# Side-chain swaps in an antibody Fv modelled against a bacterial GIY-YIG nuclease family protein

## Sequences and site

Target, a bacterial GIY-YIG nuclease family protein: MNIIFDEHEFSLPTRIAEWEPPKKPGLYVILKADLSSSPIPLKPIYFGQTRNFAERGFLKSHENYKYWVKEAGSEDSIFIAIYIMLGSIEEERKTMEDDLIAKYRPVCN

Starting Fv: VH: QVKLVESGGGVVQPGRSLRLSCEASGFTVSKSYMHWVRQAPGKGLEWVAVIIGKGGYTYYADSVKGRFTISRDNSKNTVFMQMDSLRAEDTAVYYCHRLERYDKDYADYWGQGTLVTVSS VL: DIQMTQSPSTLSASVGDRVTITCRASQFIYGNLAWYQQKPGKAPKLLIYKIDNLQSGVPSRFSGSGSETHFTLTISSLQPDDVATYYCQESLKGIYTFGQGTKVEIK

Structure prediction before any mutation:
């Protein structure tokens, strides 16, 4: 089941340990379990953007990874969903990222 | 050449209103975090309000909530702050502030400030 | 909500001294900590963002450190141009809270 943020359809949320990054640009959302969330019991804790999800150092080498782990409780409790933006430039991805952060006010941003 | 220019400050009596403007050039206000930050004479910085992104989401400090309204006119690339029911403690220089995050740097821009004096 | 407490309020040091300013947050701020410099009659200027990242054009004698709720700004060798008031700031969830400021003077 894909997850929707601000009328944008993100991918099916996947545990980070099981996630395979595509060689594509776009936005991502980091999520943790939240039983009060519906229809998917996951809550966004961070939004980001990248020119290439498969870029070396993405996720586990991310400057905020330690904060995601702290908020979720463990590395195994972190989920990711992505929104692929083929042909996008950085300013387009930043604009959408900023709107998502402003609307959802994730704790780790 | 990013530039922010505040205007609309002045001397007013308590209970009156003022409207501040922040005219921007060199970037698009509707794609940015646009903040108002104030500084009372001889005092520190106090955040007041923000308007964010295409959605125009707004947030306020508790000290001004219900009295101040941040808004913008995207066709004029201008942010406003309507200040109603002014109090002596609202006396300050009001700065317009833009902060944008990039991979290796932040874009940090402030206006020159506009003075609001609320006194009887 | 979040309180940011700086110390000291005022600091006097000699040119060449190492200067350290501290900032404490009342809760965890997830690395959303910045330092600003303000000279009299001027708008503030960003020095450091995300705890320890030096803004372009800022002299390398400035550095930041810290974790969780305890943060420091260090000037390794104080220069006359560094006479200013310094503010820490959290920006969690897109809103700001500033510390009360630290005025740095030269003896």
């Amino acid at each position: 089941m894909n997850i929707i943020f601000d009328e944008h359809e993100f991918s099916l949320p996947t545990r980070i340990a099981e996630w395979e990054p595509p060689k594509k640009p776009g936005l991502y959302v980091i999520l943790k379990a939240d039983l009060s969330s519906s229809p998917i019991p996951l809550k966004p804790i961070y939004f980001g953007q990248t020119r290439n999800f498969a870029e070396r150092g993405f996720l586990k080498s991310h400057e905020n990874y330690k904060y995601w782990v702290k908020e979720a409780g463990s590395e195994d409790s972190i989920f990711i969903a992505i929104y692929i933006m083929l042909g996008s430039i950085e300013e387009e991805r930043k604009t959408m990222e900023d709107d998502l952060i402003a609307k959802y006010r994730p704790v780790c941003n | 050449q990013v530039k922010l220019v505040e205007s609309g400050g002045g001397v007013v009596q308590p209970g009156r209103s003022l409207r501040l403007s922040c005219e921007a050039s060199g970037f698009t206000v509707s794609k940015s975090y646009m903040h108002w930050v104030r500084q009372a004479p001889g005092k520190g910085l106090e955040w007041v309000a923000v308007i964010i992104g295409k959605g125009g989401y707004t947030y306020y400090a508790d000290s001004v909530k219900g009295r101040f309204t941040i808004s913008r006119d995207n066709s004029k690339n201008t942010v406003f702050m309507q200040m109603d029911s002014l109090r002596a403690e609202d006396t300050a220089v009001y700065y317009c502030h833009r902060l944008e995050r990039y991979d290796k740097d932040y874009a940090d821009y402030w206006g020159q400030g506009t003075l609001v004096t609320v006194s009887s | 909500d979040i309180q940011m407490t700086q110390s000291p309020s005022t600091l006097s040091a000699s040119v060449g001294d190492r200067v350290t300013i501290t900032c404490r947050a009342s809760q965890f701020i997830y690395g959303n900590l910045a330092w600003y410099q303000q000279k009299p009659g001027k708008a503030p200027k960003l020095l450091i963002y995300k705890i320890d990242n030096l803004q372009s054009g800022v002299p390398s004698r400035f550095s930041g450190s810290g974790s969780e709720t305890h943060f420091t700004l260090t000037i390794s060798s104080l220069q006359p141009d560094d006479v200013a008031t310094y503010y820490c700031q959290e920006s969690l969830k897109g809103i700001y809270t500033f510390g009360q400021g630290t005025k740095v003077e030269i003896k």

Residues were numbered sequentially along each chain, without an antibody numbering scheme. The structures and effects reported here were computed and remain unverified predictions.

The heavy chain faced a largely acidic target helix, including Lys94, Asp98, Asp99 and Ala102. The light chain covered target Tyr67, Lys70 and Glu71 on another helix, and both chains reached the target loop carrying Arg105 and Val107.

## CDR-H2 and the acidic helix

The predicted effect of heavy-chain Gly55Lys and Lys104Gly was stronger binding than that of the starting design. Gly55 had only grazed target Asp99, whereas Lys55 packed against it, formed a backbone hydrogen bond to it and made a salt bridge with target Asp6. Heavy-chain position 104 had no steady contact in either form. Heavy-chain Lys31 also gained a salt bridge with target Glu91, while heavy-chain Arg101 lost its backbone hydrogen bond to target Lys94. Better charge pairing plausibly helped, although neither swap was tested alone. Both were carried forward.

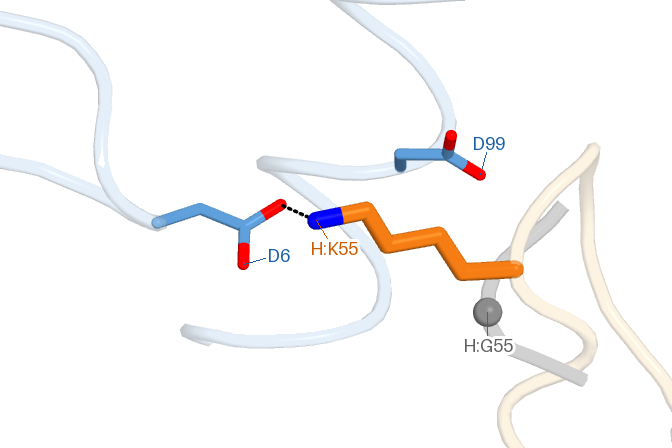
Heavy-chain Gly55Lys, with the old residue in gray, the new in orange and target Asp6 and Asp99 in blue. The close-ups each come from a single predicted structure, whose polar contacts are dashed; the text goes by what most predictions agree on, which may be fewer bonds.

## The light-chain patch and the heavy-chain loops

Adding light-chain Tyr30Leu and Leu92Pro to the best design so far was predicted to make binding far weaker. Tyr30 had lain against target Tyr67, Val107 and Cys108 and hydrogen-bonded to Glu71, and Leu92 had also met target Val107. The mutant could not be placed reliably. Leucine lacks tyrosine's ring and hydroxyl, and proline restricts the backbone, so either swap could have been responsible.

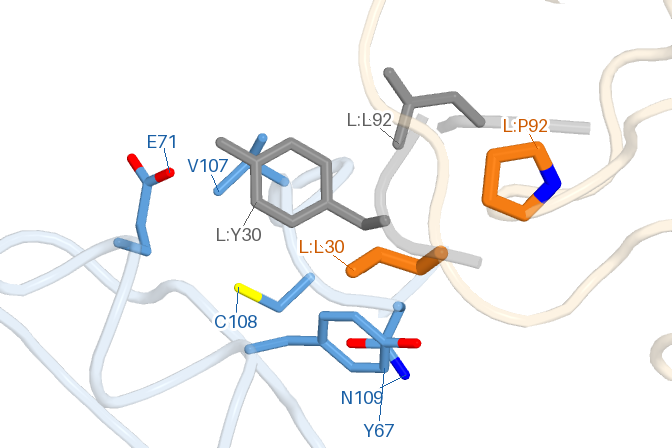
Light-chain Tyr30Leu and Leu92Pro with target Tyr67, Glu71, Val107 and Cys108.

In the mutant combining heavy-chain Tyr57Ser and Arg101Thr with light-chain Phe28Tyr and Leu92Met, predicted binding was diminished. Tyr57 had covered target Asp99, Ala102 and Lys103, but serine scarcely reached Ala102. Thr101 lost arginine's salt bridge with target Glu63, and Met92 only brushed target Val107, while Tyr28 kept the packing against target Tyr67 and Lys70. Reduced packing probably contributed.

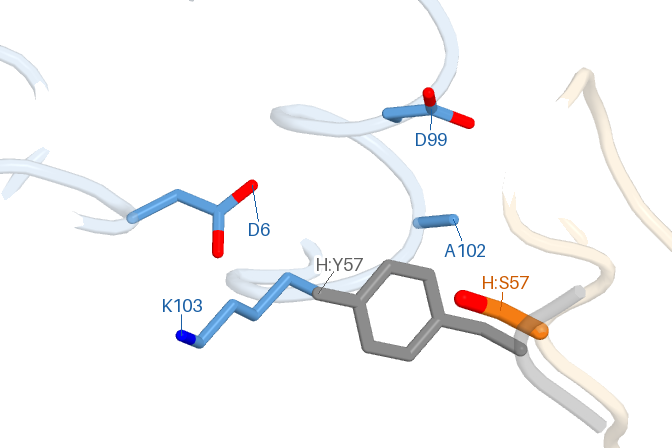
Heavy-chain Tyr57Ser with target Asp99, Ala102 and Lys103.

Given heavy-chain Lys31Thr and Arg101Lys, the mutant was expected to roughly equal the best design so far in binding. Lys101 kept the salt bridge with target Glu63. Thr31 gave up the one with target Glu91, which therefore appeared dispensable. Neither swap was kept.

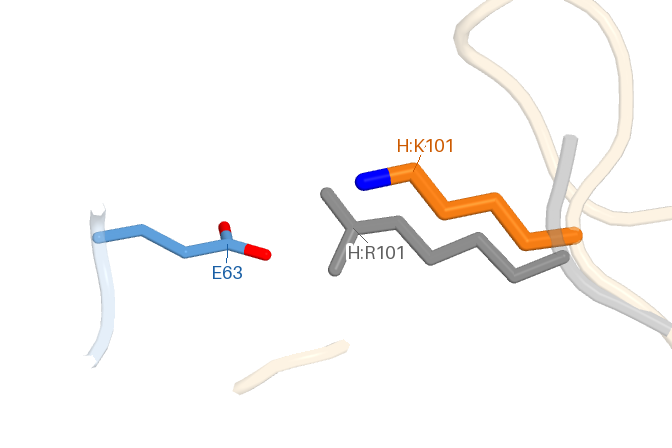
Heavy-chain Arg101Lys with target Glu63.

The computed effect of heavy-chain Tyr33Leu, Tyr57Asn and Tyr59His with light-chain Lys93Gly was much weaker binding. The tyrosines had lined the target from Asp98 to Arg105, and Lys93 had rested on target Arg105 and Val107. No dependable arrangement emerged, perhaps because so much packing surface was removed at once.

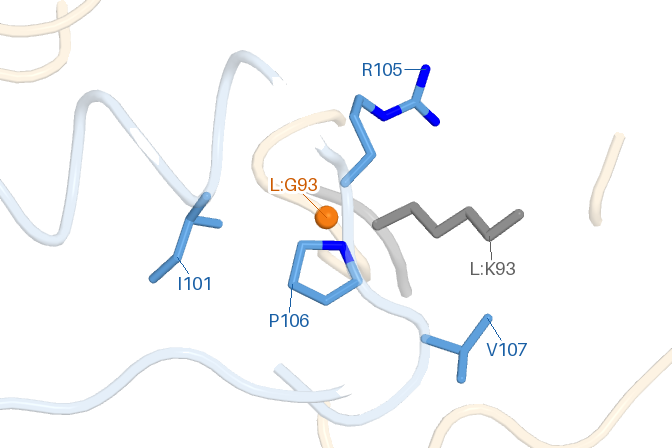
Light-chain Lys93Gly with target Arg105 and Val107.

Adding light-chain Tyr30His and Ile95Trp was predicted to weaken binding greatly, and the mutant's position was uncertain. Histidine may have been too short to reproduce tyrosine's hydrogen bond to target Glu71. Alternatively, tryptophan may have crowded a spot where isoleucine had just reached target Arg105.

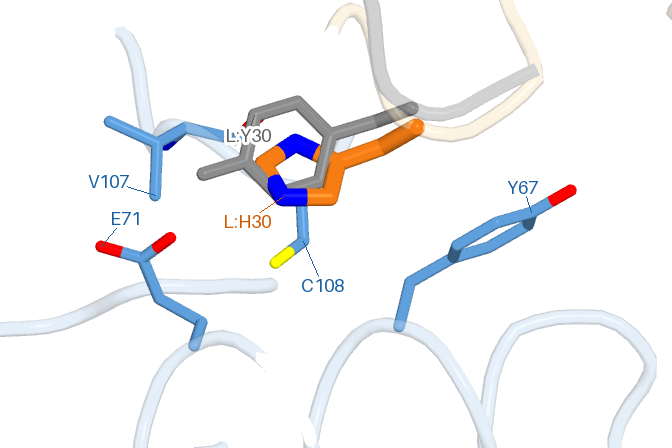
Light-chain Tyr30His with target Tyr67, Glu71, Val107 and Cys108.

In the heavy-chain Ile52Val and Arg101Phe mutant, predicted binding was essentially preserved. Valine loosened the contact with target Ala102, and phenylalanine lost the salt bridge with target Glu63, suggesting that neither interaction was critical. The swaps were not retained.

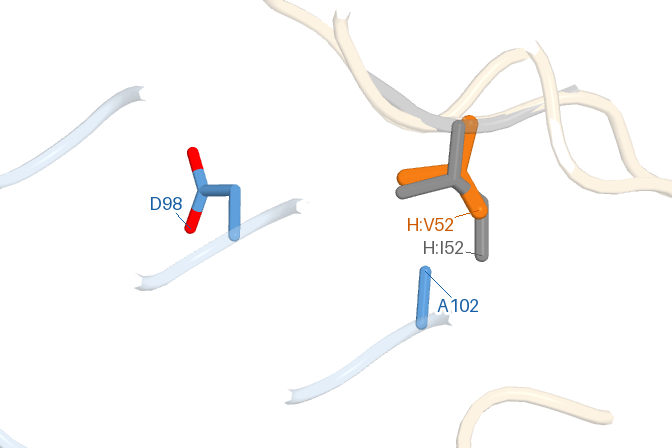
Heavy-chain Ile52Val with target Asp98 and Ala102.

Given heavy-chain Tyr57Val and light-chain Gly31Ala, binding was expected to fall far short of the best design so far. No reliable complex was obtained. Valine probably could not span target Asp99, Ala102 and Lys103 as tyrosine had, and alanine may have fitted poorly where glycine had skimmed target Tyr67.

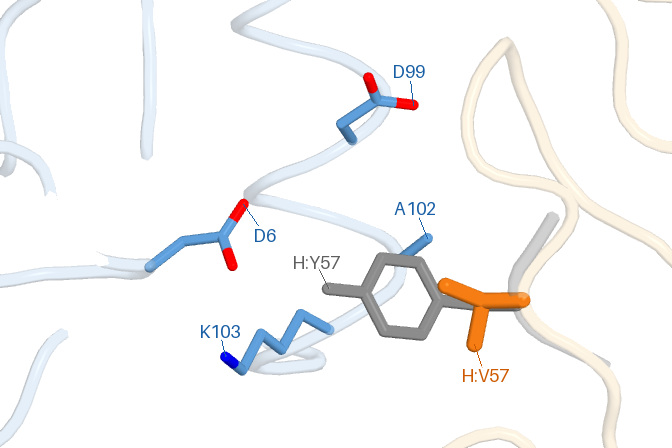
Heavy-chain Tyr57Val with target Asp99, Ala102 and Lys103.

The predicted effect of heavy-chain Thr28Ser, Lys31Thr, Tyr33Phe and Arg101Lys was that binding stayed about the same. Position 28 still lacked a steady contact, Thr31 again lost the bridge to target Glu91, and Lys101 again paired with target Glu63. Phe33 packed against target Asp98 as tyrosine had, so the ring seemed sufficient in this setting. The best design so far was unchanged.

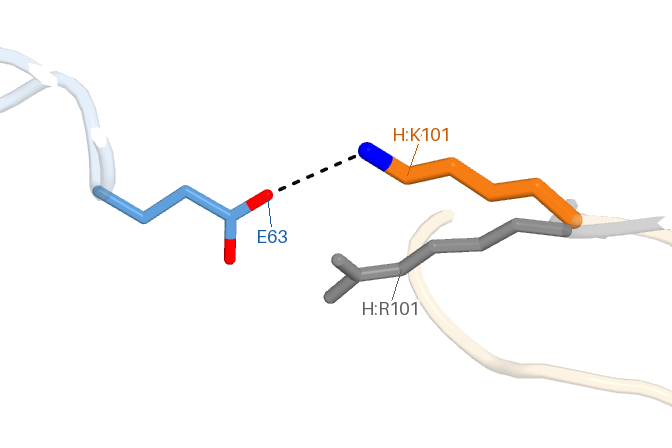
Heavy-chain Arg101Lys beside target Glu63.

## Around target Tyr67, Ala102 and Arg105

Adding heavy-chain Tyr59Arg and light-chain Tyr30Arg was predicted to make binding much weaker, and left the binding mode unresolved. Tyr59 had hydrogen-bonded to the backbone of target Ala102 and leaned on Arg105. Although the site was rich in acids, these arginines might have met like charges at target Arg105 and Lys70, besides removing aromatic packing.

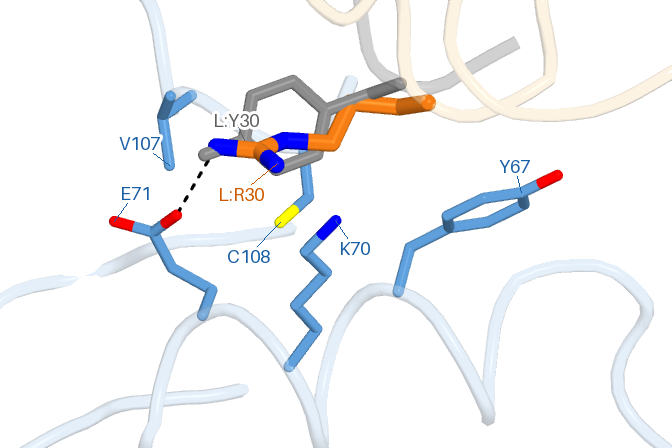
Light-chain Tyr30Arg with target Tyr67, Lys70 and Glu71.

In the mutant with heavy-chain Tyr57Lys and light-chain Ile95Gln, modelled binding was about the same. Lys57 packed only against target Ala102, and both Gln95 and light-chain Lys93 lost contact with target Arg105. Gains elsewhere may have compensated: heavy-chain Glu100 formed a salt bridge with target Lys94, and light-chain Asn32 hydrogen-bonded to the backbone of target Asn109. Neither swap was adopted.

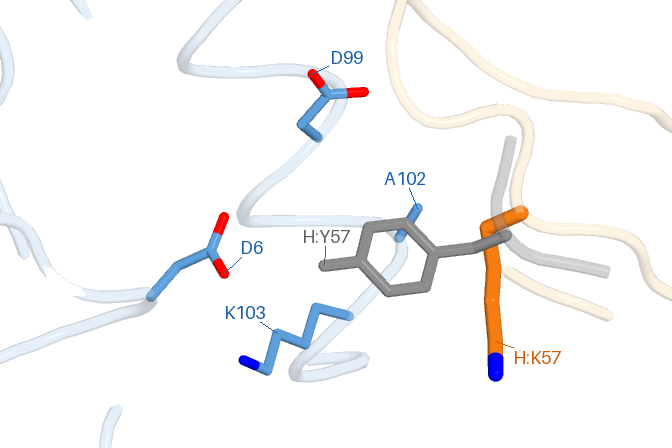
Heavy-chain Tyr57Lys with target Asp99, Ala102 and Lys103.

Given heavy-chain Tyr33Trp and light-chain Tyr30Asp, the mutant was expected to bind far less well than the best design so far, and it found no trustworthy placement. Aspartate would have put a negative charge near target Glu71, the former hydrogen-bond partner, while tryptophan may have been too bulky against target Asp98.

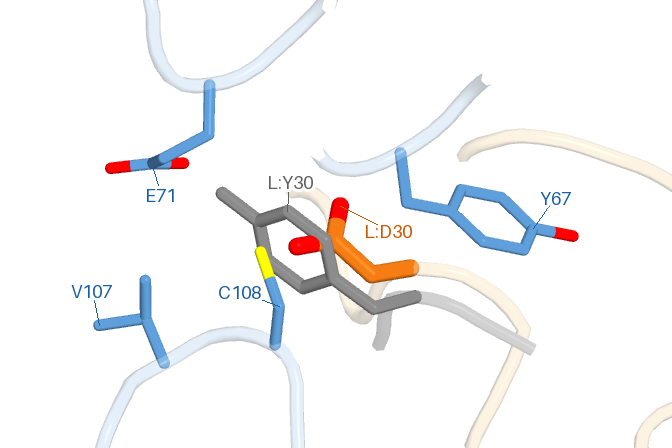
Light-chain Tyr30Asp with target Tyr67, Glu71, Val107 and Cys108.

The expected effect of heavy-chain Tyr59Leu and light-chain Ile95Gly was weaker binding. Leu59 still lay against target Arg105 but, lacking a hydroxyl, lost the hydrogen bond to target Ala102. Gly95 lost a marginal contact with target Arg105, and light-chain Leu92 and Lys93 stopped packing against target Val107 and Arg105, respectively. These losses apparently outweighed new heavy-chain contacts with target Glu91, Lys94 and Asp98.

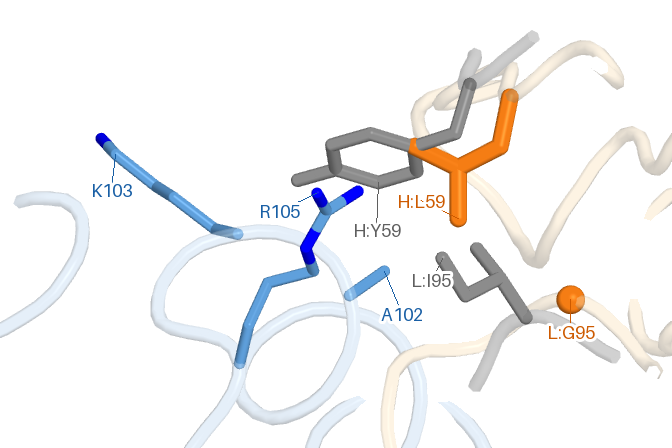
Heavy-chain Tyr59Leu and light-chain Ile95Gly with target Ala102, Lys103 and Arg105.

Adding heavy-chain Lys31Tyr, Tyr59Asp and Glu100Val with light-chain Tyr30Gln was predicted to weaken binding sharply. The complex was too uncertain to interpret. Any relief of repulsion between Glu100 and target Asp98 was presumably outweighed by removal of the tyrosines that had bonded to target Ala102 and Glu71.

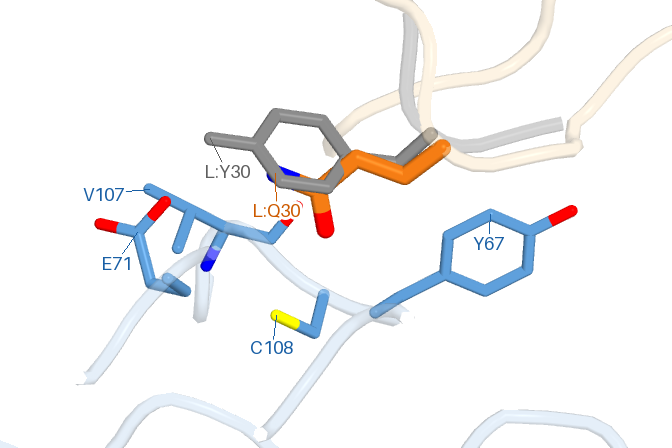
Light-chain Tyr30Gln with target Tyr67, Glu71, Val107 and Cys108.

## CDR-H2, CDR-H3 and CDR-L3

In the heavy-chain Ile52Ala and Tyr102Arg mutant, predicted binding was greatly enhanced. Ala52 only grazed target Ala102, but heavy-chain Tyr33 now packed against that residue and hydrogen-bonded to its backbone, possibly using the vacated room. Heavy-chain Glu100 no longer lay close to target Asp98, and heavy-chain Tyr57 lost its packing against target Asp99. Neither tyrosine nor arginine at heavy-chain position 102 made a steady contact here, so the contacts left that swap's role unexplained. Both swaps were carried forward.

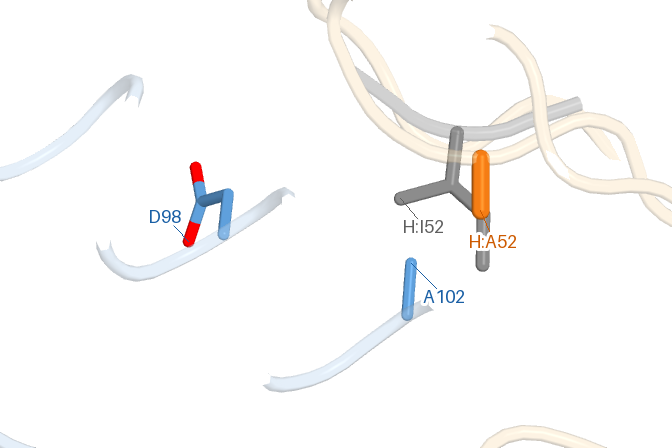
Heavy-chain Ile52Ala with target Asp98 and Ala102.

Given heavy-chain Arg101Lys and Asp103Pro with light-chain Gly94Met and Tyr96Leu, the mutant was expected to surpass the best design so far in binding. Pro103 packed against target Glu63, and Met94 against target Ala102 and Arg105, where their predecessors had made no steady contact. Lys101 was marginal and Leu96 unengaged. Heavy-chain Tyr33 shifted from target Ala102 to Ile101. The added packing may have outweighed the approach of heavy-chain Glu100 and Arg102 to like charges at target Asp98 and Lys94. All four swaps were kept.

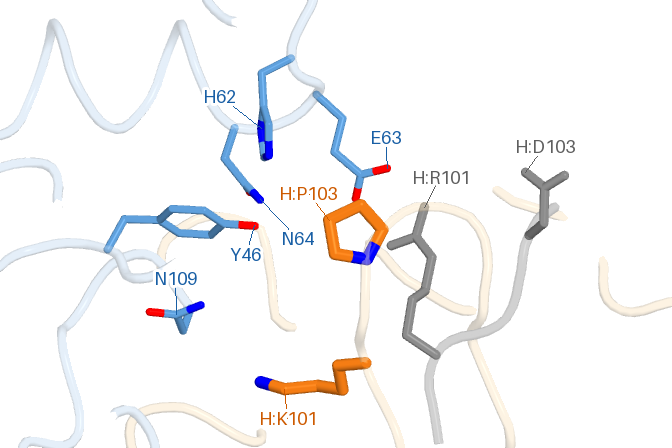
Heavy-chain Asp103Pro and Arg101Lys, with the old binder laid onto the new pose, near target His62, Glu63, Asn64 and Asn109.

## The whole interface

This last mutant was the best overall and was predicted to bind far better than the starting Fv: VH: QVKLVESGGGVVQPGRSLRLSCEASGFTVSKSYMHWVRQAPGKGLEWVAVIAGKKGYTYYADSVKGRFTISRDNSKNTVFMQMDSLRAEDTAVYYCHRLEKRPGDYADYWGQGTLVTVSS VL: DIQMTQSPSTLSASVGDRVTITCRASQFIYGNLAWYQQKPGKAPKLLIYKIDNLQSGVPSRFSGSGSETHFTLTISSLQPDDVATYYCQESLKMILTFGQGTKVEIK

It carried heavy-chain Ile52Ala, Gly55Lys, Arg101Lys, Tyr102Arg, Asp103Pro and Lys104Gly, and light-chain Gly94Met and Tyr96Leu. In this complex, heavy-chain Arg102 formed salt bridges with target Glu97 and Asp98, heavy-chain Tyr33 hydrogen-bonded to target Asp98, and light-chain Lys50 paired with target Glu63.

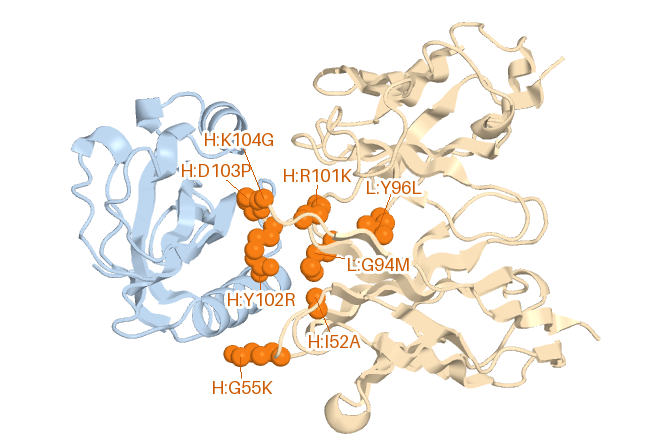
The final complex, with the target in pale blue, the binder in pale orange and side chains that differ from the start as orange spheres.

Because swaps always came in groups, preferences at single positions remained inferences. The predictions favored tyrosine at light-chain position 30 and heavy-chain position 59, each combining ring packing with a hydrogen bond. They also favored an aromatic ring of moderate size at heavy-chain position 33 and a long side chain, tyrosine or lysine, at heavy-chain position 57. Gains came with positive charge at heavy-chain positions 55 and 102 facing target acids, a small residue at heavy-chain position 52, and nonpolar packing from heavy-chain position 103 and light-chain position 94. Heavy-chain positions 31 and 101 tolerated change. The predictions disfavored short side chains at heavy-chain position 57 and every mutant that replaced light-chain Tyr30 or heavy-chain Tyr59, even with a positive charge.